Side-chain replacements in a minibinder against acetyl-CoA synthetase

The target was acetyl-CoA synthetase from Desulfitobacterium, or possibly one domain of it.

Target sequence: MGGAQIALAHERDMWDGILPDGFTSGQNPISYYQLESVLLEYPQILEAGVVARHDENYQCQILSVYLALQEQPTNEEAHQRFVEEVIDYVQSHFELRCPIDVKIKDKLPMTRSGKILRTVLAKLN

Starting sequence of the 68-residue minibinder: SREERERRVREFMIPEIREFYAMVNFRFPKEGPLSEEEMRATIARLEERYPVVYEILLARAREEVANQ

Computed backbone of the complex, before any changes:
Amino acid sequence: MGGAQIALAHERDMWDGILPDGFTSGQNPISYYQLESVLLEYPQILEAGVVARHDENYQCQILSVYLALQEQPTNEEAHQRFVEEVIDYVQSHFELRCPIDVKIKDKLPMTRSGKILRTVLAKLN
Amino acid sequence: SREERERRVREFMIPEIREFYAMVNFRFPKEGPLSEEEMRATIARLEERYPVVYEILLARAREEVANQ
Repeated sequence: MGGAQIALAHERDMWDGILPDGFTSGQNPISYYQLESVLLEYPQILEAGVVARHDENYQCQILSVYLALQEQPTNEEAHQRFVEEVIDYVQSHFELRCPIDVKIKDKLPMTRSGKILRTVLAKLN
Repeated sequence: SREERERRVREFMIPEIREFYAMVNFRFPKEGPLSEEEMRATIARLEERYPVVYEILLARAREEVANQ
């Protein structure tokens, strides 16, 4: 009985890397599209854009999640609850350990066909 | 004692956690000084939500306390 082993996982652990269309978290490559698709399952979310960056002070990758919503949260407490819900959902769904920074914007940079303009997104405050 | 060292570690961690939360727009639990119970809860929350940062900040605090 032969089985195929999954590609060498320890080499992926050497590179917590940023890729053009995603990033690696431990042994698993994760596409930005996968994250955005999962986020768009929330009825409150109109647009979702994800980008990873390396942070030198914390020596880790930080995942920036930009969201455009159907309606803005009405107060600071509602805003914080939603942010925490998104962080928890993404962390558990993808088994992520990296910090997740959730930012709510009026509109995300996209092409006419609705594709996220990743390089513009990476420069957003 | 070990208990005193761990208390000092928690005290060193709190300002660092506050600074990290400000960077990622995550709400810090309150404005003023934290009680012992509040410090433990804050650190537990960091470990739950931001485990990588938790490990880094814990290591920094332990090193700082050991240098006293």

The site on the target spanned a helix bearing Q80, E84, I87 and D88, strands bearing C60 and D101, and loops bearing N57, Y58, R97 and P99. All structures and outcomes here were computed, and none was backed by experiment. Each variant was compared with the working design, the best one up to that point.

1. M23Y changed a methionine in the binder's first helix that rested against target Y58. The modelled interaction became far weaker. No reliable pose emerged, but the rigid aromatic ring may have been too bulky for this spot.

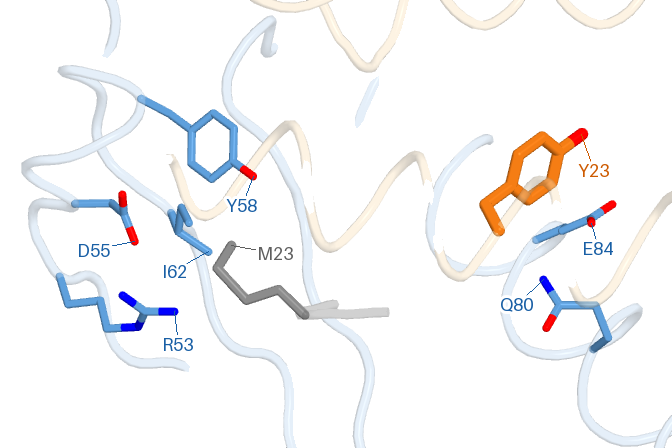
M23Y overlaid on the working design's pose, with the old side chain gray, the new one orange, and target R53, D55, Y58, I62, Q80 and E84 blue. Here and below, any dashes link polar atoms that lie close in one sampled model; the text follows the consensus of the predictions, so the two can differ.

2. R27K replaced a binder loop arginine that lay against target Q80 and hydrogen-bonded to it through the backbone. Predicted binding weakened sharply, leaving the binder's placement uncertain. Lysine kept the charge, so arginine's reach or flat guanidinium group probably mattered.

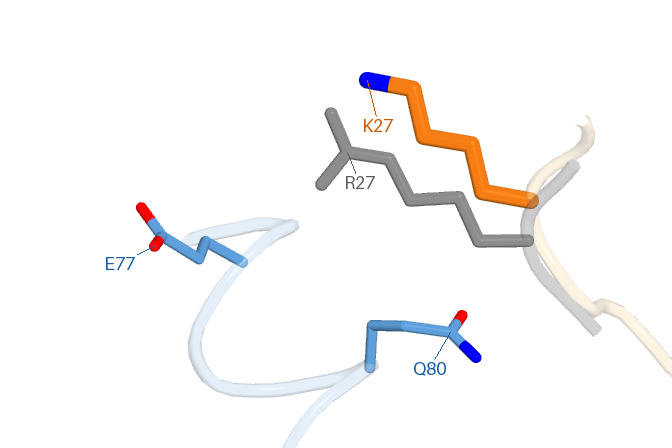
R27K beside target E77 and Q80.

3. In the same loop, F26H altered a phenylalanine that touched target E84 and I87. The result was a weaker modelled interaction, with no dependable pose. Histidine is more polar and perhaps made a poorer partner for I87.

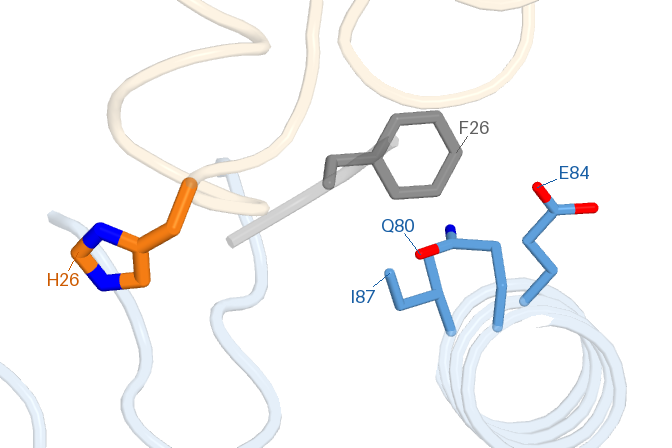
F26H overlaid on the working design's pose, near target Q80, E84 and I87.

4. R60Q, in the binder's third helix, replaced an arginine hydrogen-bonded to the backbone of target N57. The predicted interaction was much weaker, and the binder could not be placed with confidence. The shorter, neutral glutamine may have been unable to sustain that bond.

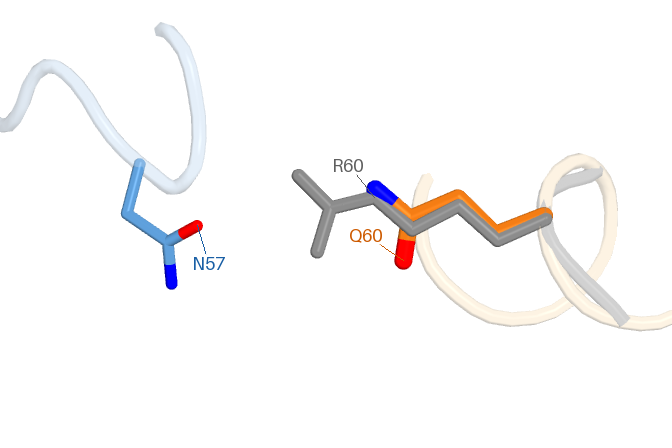
R60Q overlaid on the working design's pose, beside target N57.

5. F26I put a branched aliphatic side chain where the binder's ring met target E84 and I87. Modelled strength stayed about the same, and the replacement was not kept. Isoleucine only grazed target Q80, and binder R45 lost its salt bridge to E84. New contacts possibly compensated: binder M23 reached target I62, while binder L57 and the F20 backbone engaged Y58.

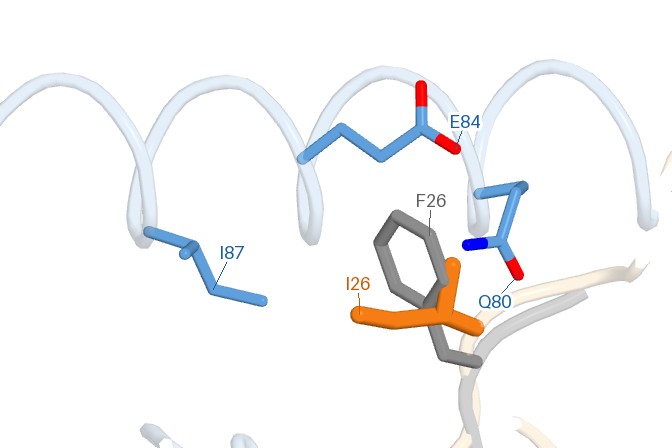
F26I with target Q80, E84 and I87.

6. N25L changed a binder loop asparagine that made only glancing contact with target D101 and K103. The modelled interaction weakened greatly, and no trustworthy pose remained. Leucine may have been ill suited to those charged neighbours, or the loop may have needed asparagine to hold its shape.

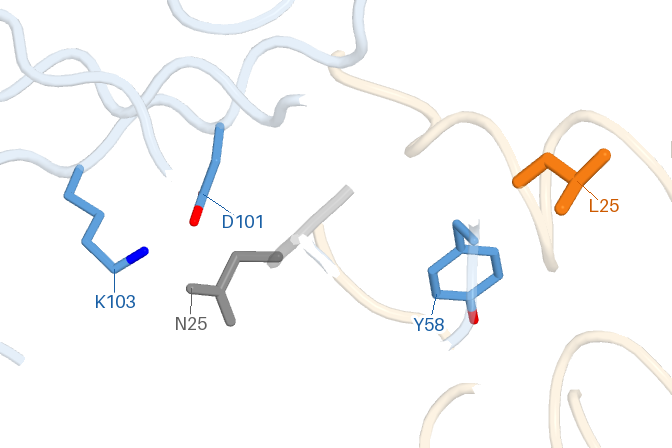
N25L overlaid on the working design's pose, near target Y58, D101 and K103.

7. F20P replaced a ring in the binder's first helix that sat against target Y58 and P99. Far weaker predicted binding followed, without a convincing pose. Proline lacks both the aromatic surface and the backbone NH that a helix uses, so packing and folding could both have suffered.

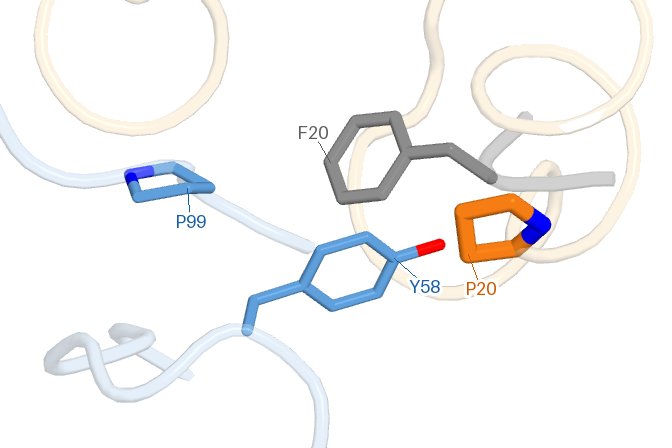
F20P beside target Y58 and P99.

8. V52D introduced a charge in the binder's third helix, where valine touched target C60 and R97. The modelled interaction was essentially as strong as before, and valine stayed. Aspartate found no lasting partner, and the pose shifted. Binder F26 and R45 lost contacts with the target helix, perhaps offset by new hydrogen bonds from binder N25 to target Q80 and V102 and by binder M23 meeting I62.

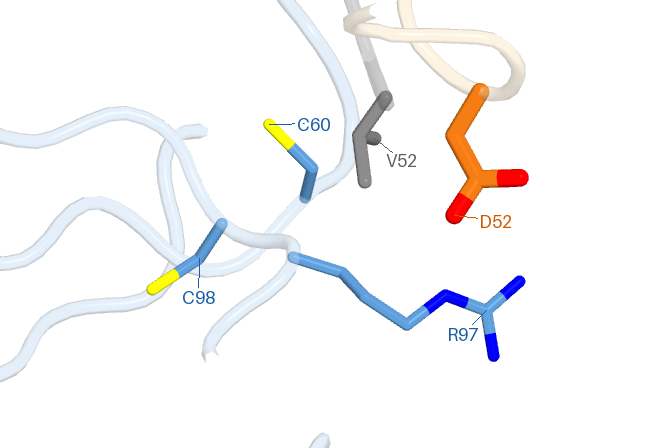
V52D with target C60, R97 and C98.

9. I56V trimmed one carbon from a residue in the binder's third helix that leaned on target Y58. The modelled interaction got stronger, and this variant became the working design. Valine still touched Y58, but the pose shifted: binder M23 reached target I62, binder V24 moved from D101 to I100, and the binder's N25 backbone bonded to Q80. Binder F26 lost I87, and R45 lost its salt bridge. The smaller side chain plausibly let the binder settle into a better overall fit.

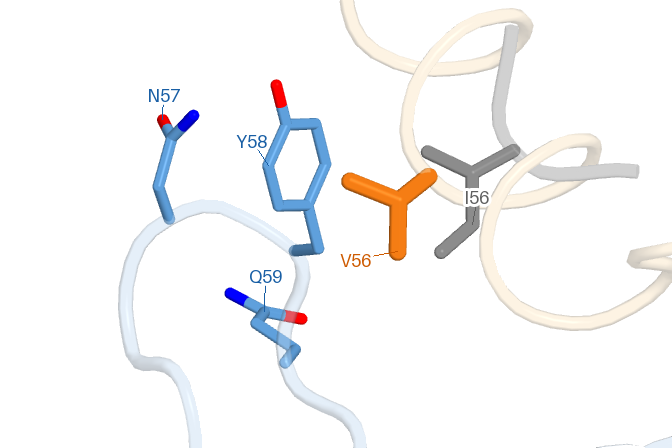
I56V beside target N57, Y58 and Q59.

10. Y50F removed the hydroxyl from a binder loop tyrosine lying against target P99. Predicted strength was little changed, so tyrosine was retained. Phenylalanine kept the P99 contact, suggesting that the ring did the packing, although binder N25 lost its hydrogen bonds to target Q80 and V102.

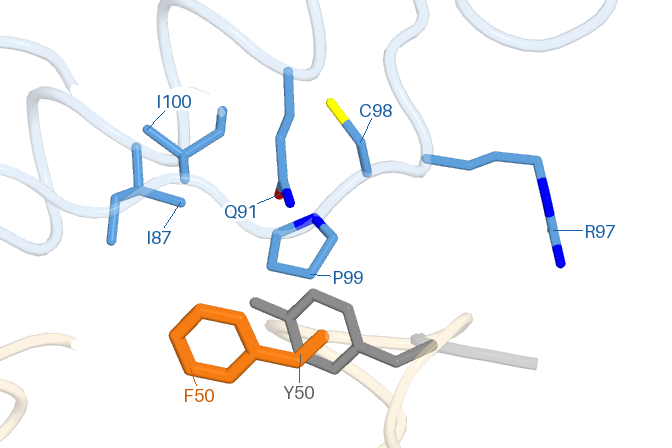
Y50F among target I87, Q91, R97, C98, P99 and I100.

11. M23S placed a small polar residue where the binder's methionine now touched target Y58 and I62. This strengthened the modelled interaction and was carried forward. Serine only brushed Y58 and D101, but binder V24 traded target I100 for I62 and D101, and binder N25 bonded to D101 instead of Q80 and V102. Taken with the tyrosine variant, this suggested that less bulk at position 23 helped its neighbours engage the target strands.

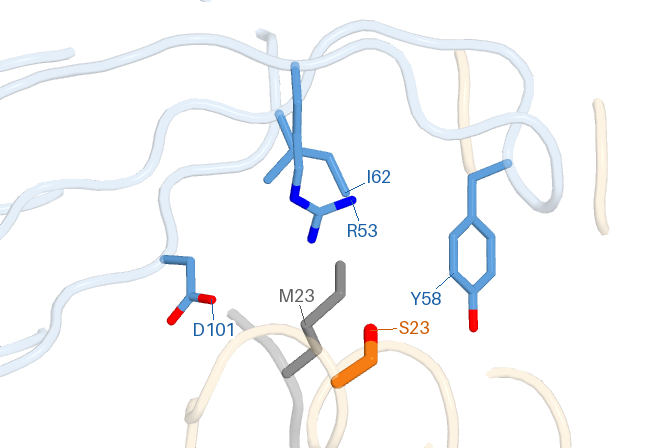
M23S with target R53, Y58, I62 and D101.

12. F20W enlarged the binder residue that lay against target Y58 and P99 and made a backbone hydrogen bond to Y58. The modelled interaction came out far weaker. Tryptophan kept both packing partners and added I62, but the pose shifted. Binder N25, F26 and Y50 lost target D101, I87 and C98, respectively, while binder R49 gained a bond to the E84 backbone. The larger ring seemingly won a local contact at the expense of the wider fit.

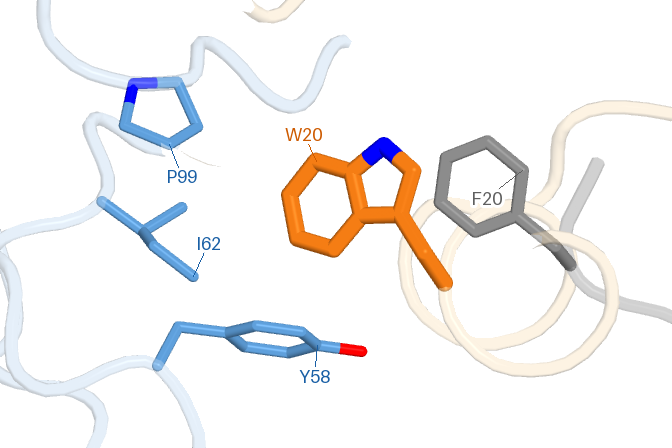
F20W beside target Y58, I62 and P99.

13. A59E changed an alanine in the binder's third helix that had no consistent target contact. Predicted binding held about level, and the replacement was dropped. Glutamate found no partner either, presumably because the position lay outside the interface.

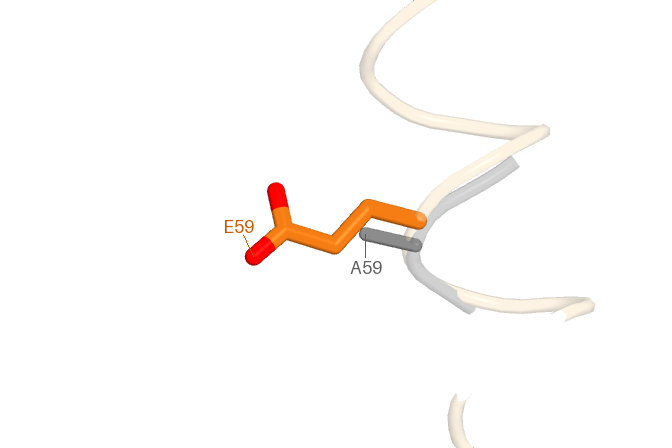
A59E, with no target residue close enough to be drawn.

14. E48K reversed the charge of a residue in the binder's second helix that lightly touched target R97. The modelled interaction got weaker. Lysine made no stable contact, and binder Y50 lost target C98. A positive charge near R97 may have been unfavorable.

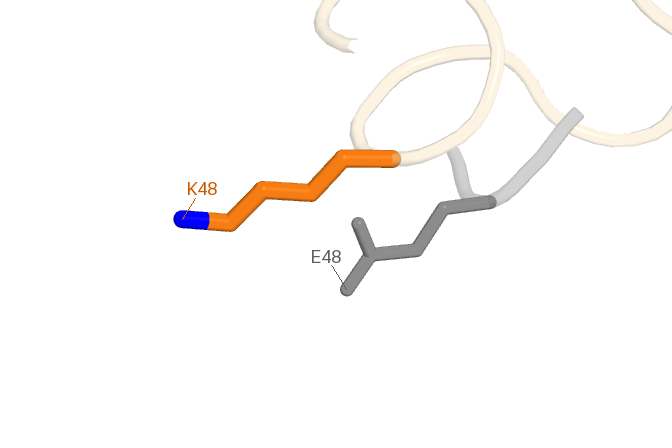
E48K, with no target residue near enough to show.

15. V24Q replaced a valine in the binder's first helix that nestled against target I62 and D101. Predicted binding became much weaker. Glutamine lay against P99 instead, and the backbone of binder E48 gained a hydrogen bond to target R97. The longer, polar side chain probably could not reproduce valine's compact fit against I62.

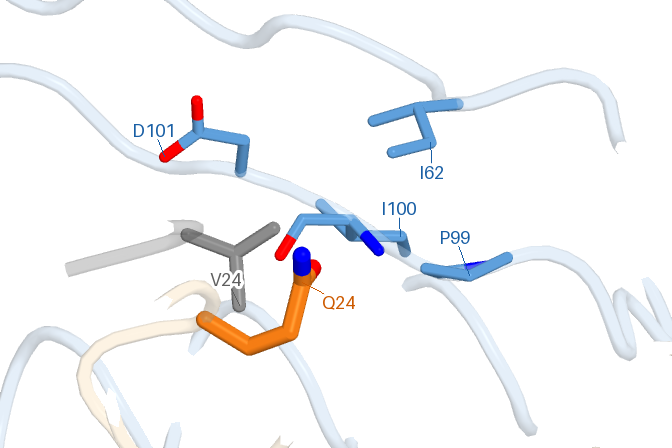
V24Q with target I62, P99, I100 and D101.

16. F26L replaced the binder loop phenylalanine, which in this working design touched both target E84 and I87. The modelled interaction grew stronger, and leucine was kept. It only skimmed I87, so the contacts did not explain the gain. Alongside histidine and isoleucine, both tried on the starting design, it suggested that this position suited a nonpolar side chain but needed no ring.

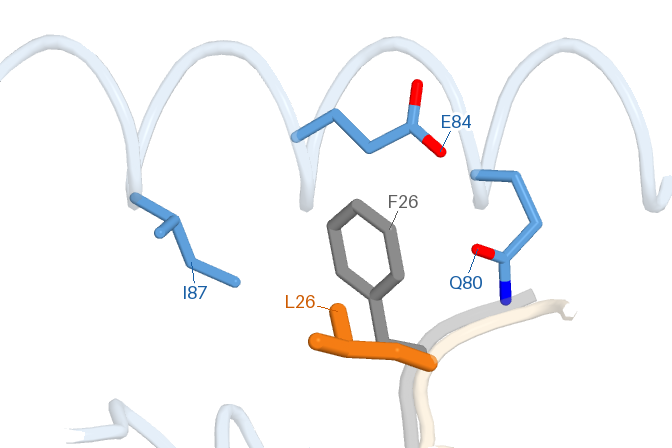
F26L beside target Q80, E84 and I87.

The best design combined I56V, M23S and F26L. Its interface was confidently predicted, and its modelled interaction was far stronger than that of the starting design.

Final sequence: SREERERRVREFMIPEIREFYASVNLRFPKEGPLSEEEMRATIARLEERYPVVYEVLLARAREEVANQ

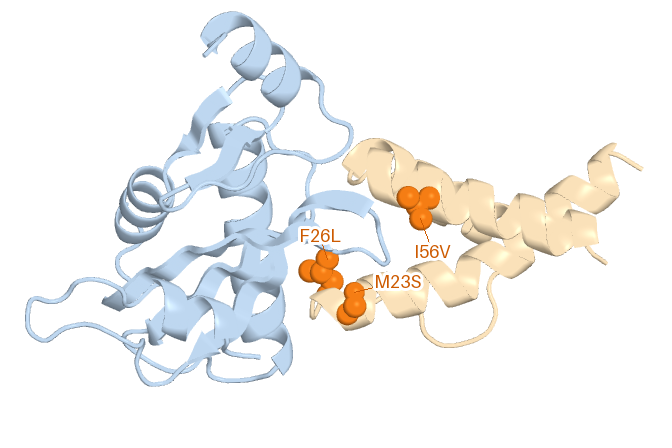
The final complex, with the target pale blue, the binder pale orange and the side chains that differ from the start as orange spheres.

The predictions favored a binder that surrounded target Y58 with nonpolar side chains, here F20, V53, V56 and L57, and covered target P99 with the rings of F20 and Y50. Size mattered on the binder: phenylalanine was preferred at 20, valine at 24 and 56, and a small serine at 23. Leucine did best at 26, and either tyrosine or phenylalanine served at 50.

Around this core, the predictions favored keeping the binder's polar contacts: N25 with target D101, R27 with E76 and Q80, and R60 with N57. Binder R49 also paired with target D88 and Q91, though it was never varied. They disfavored extra bulk at binder positions 20 and 23, proline at 20, the polar replacements tried at 24 and 26, leucine at 25, lysine at 48, and shorter substitutes for the arginines at 27 and 60.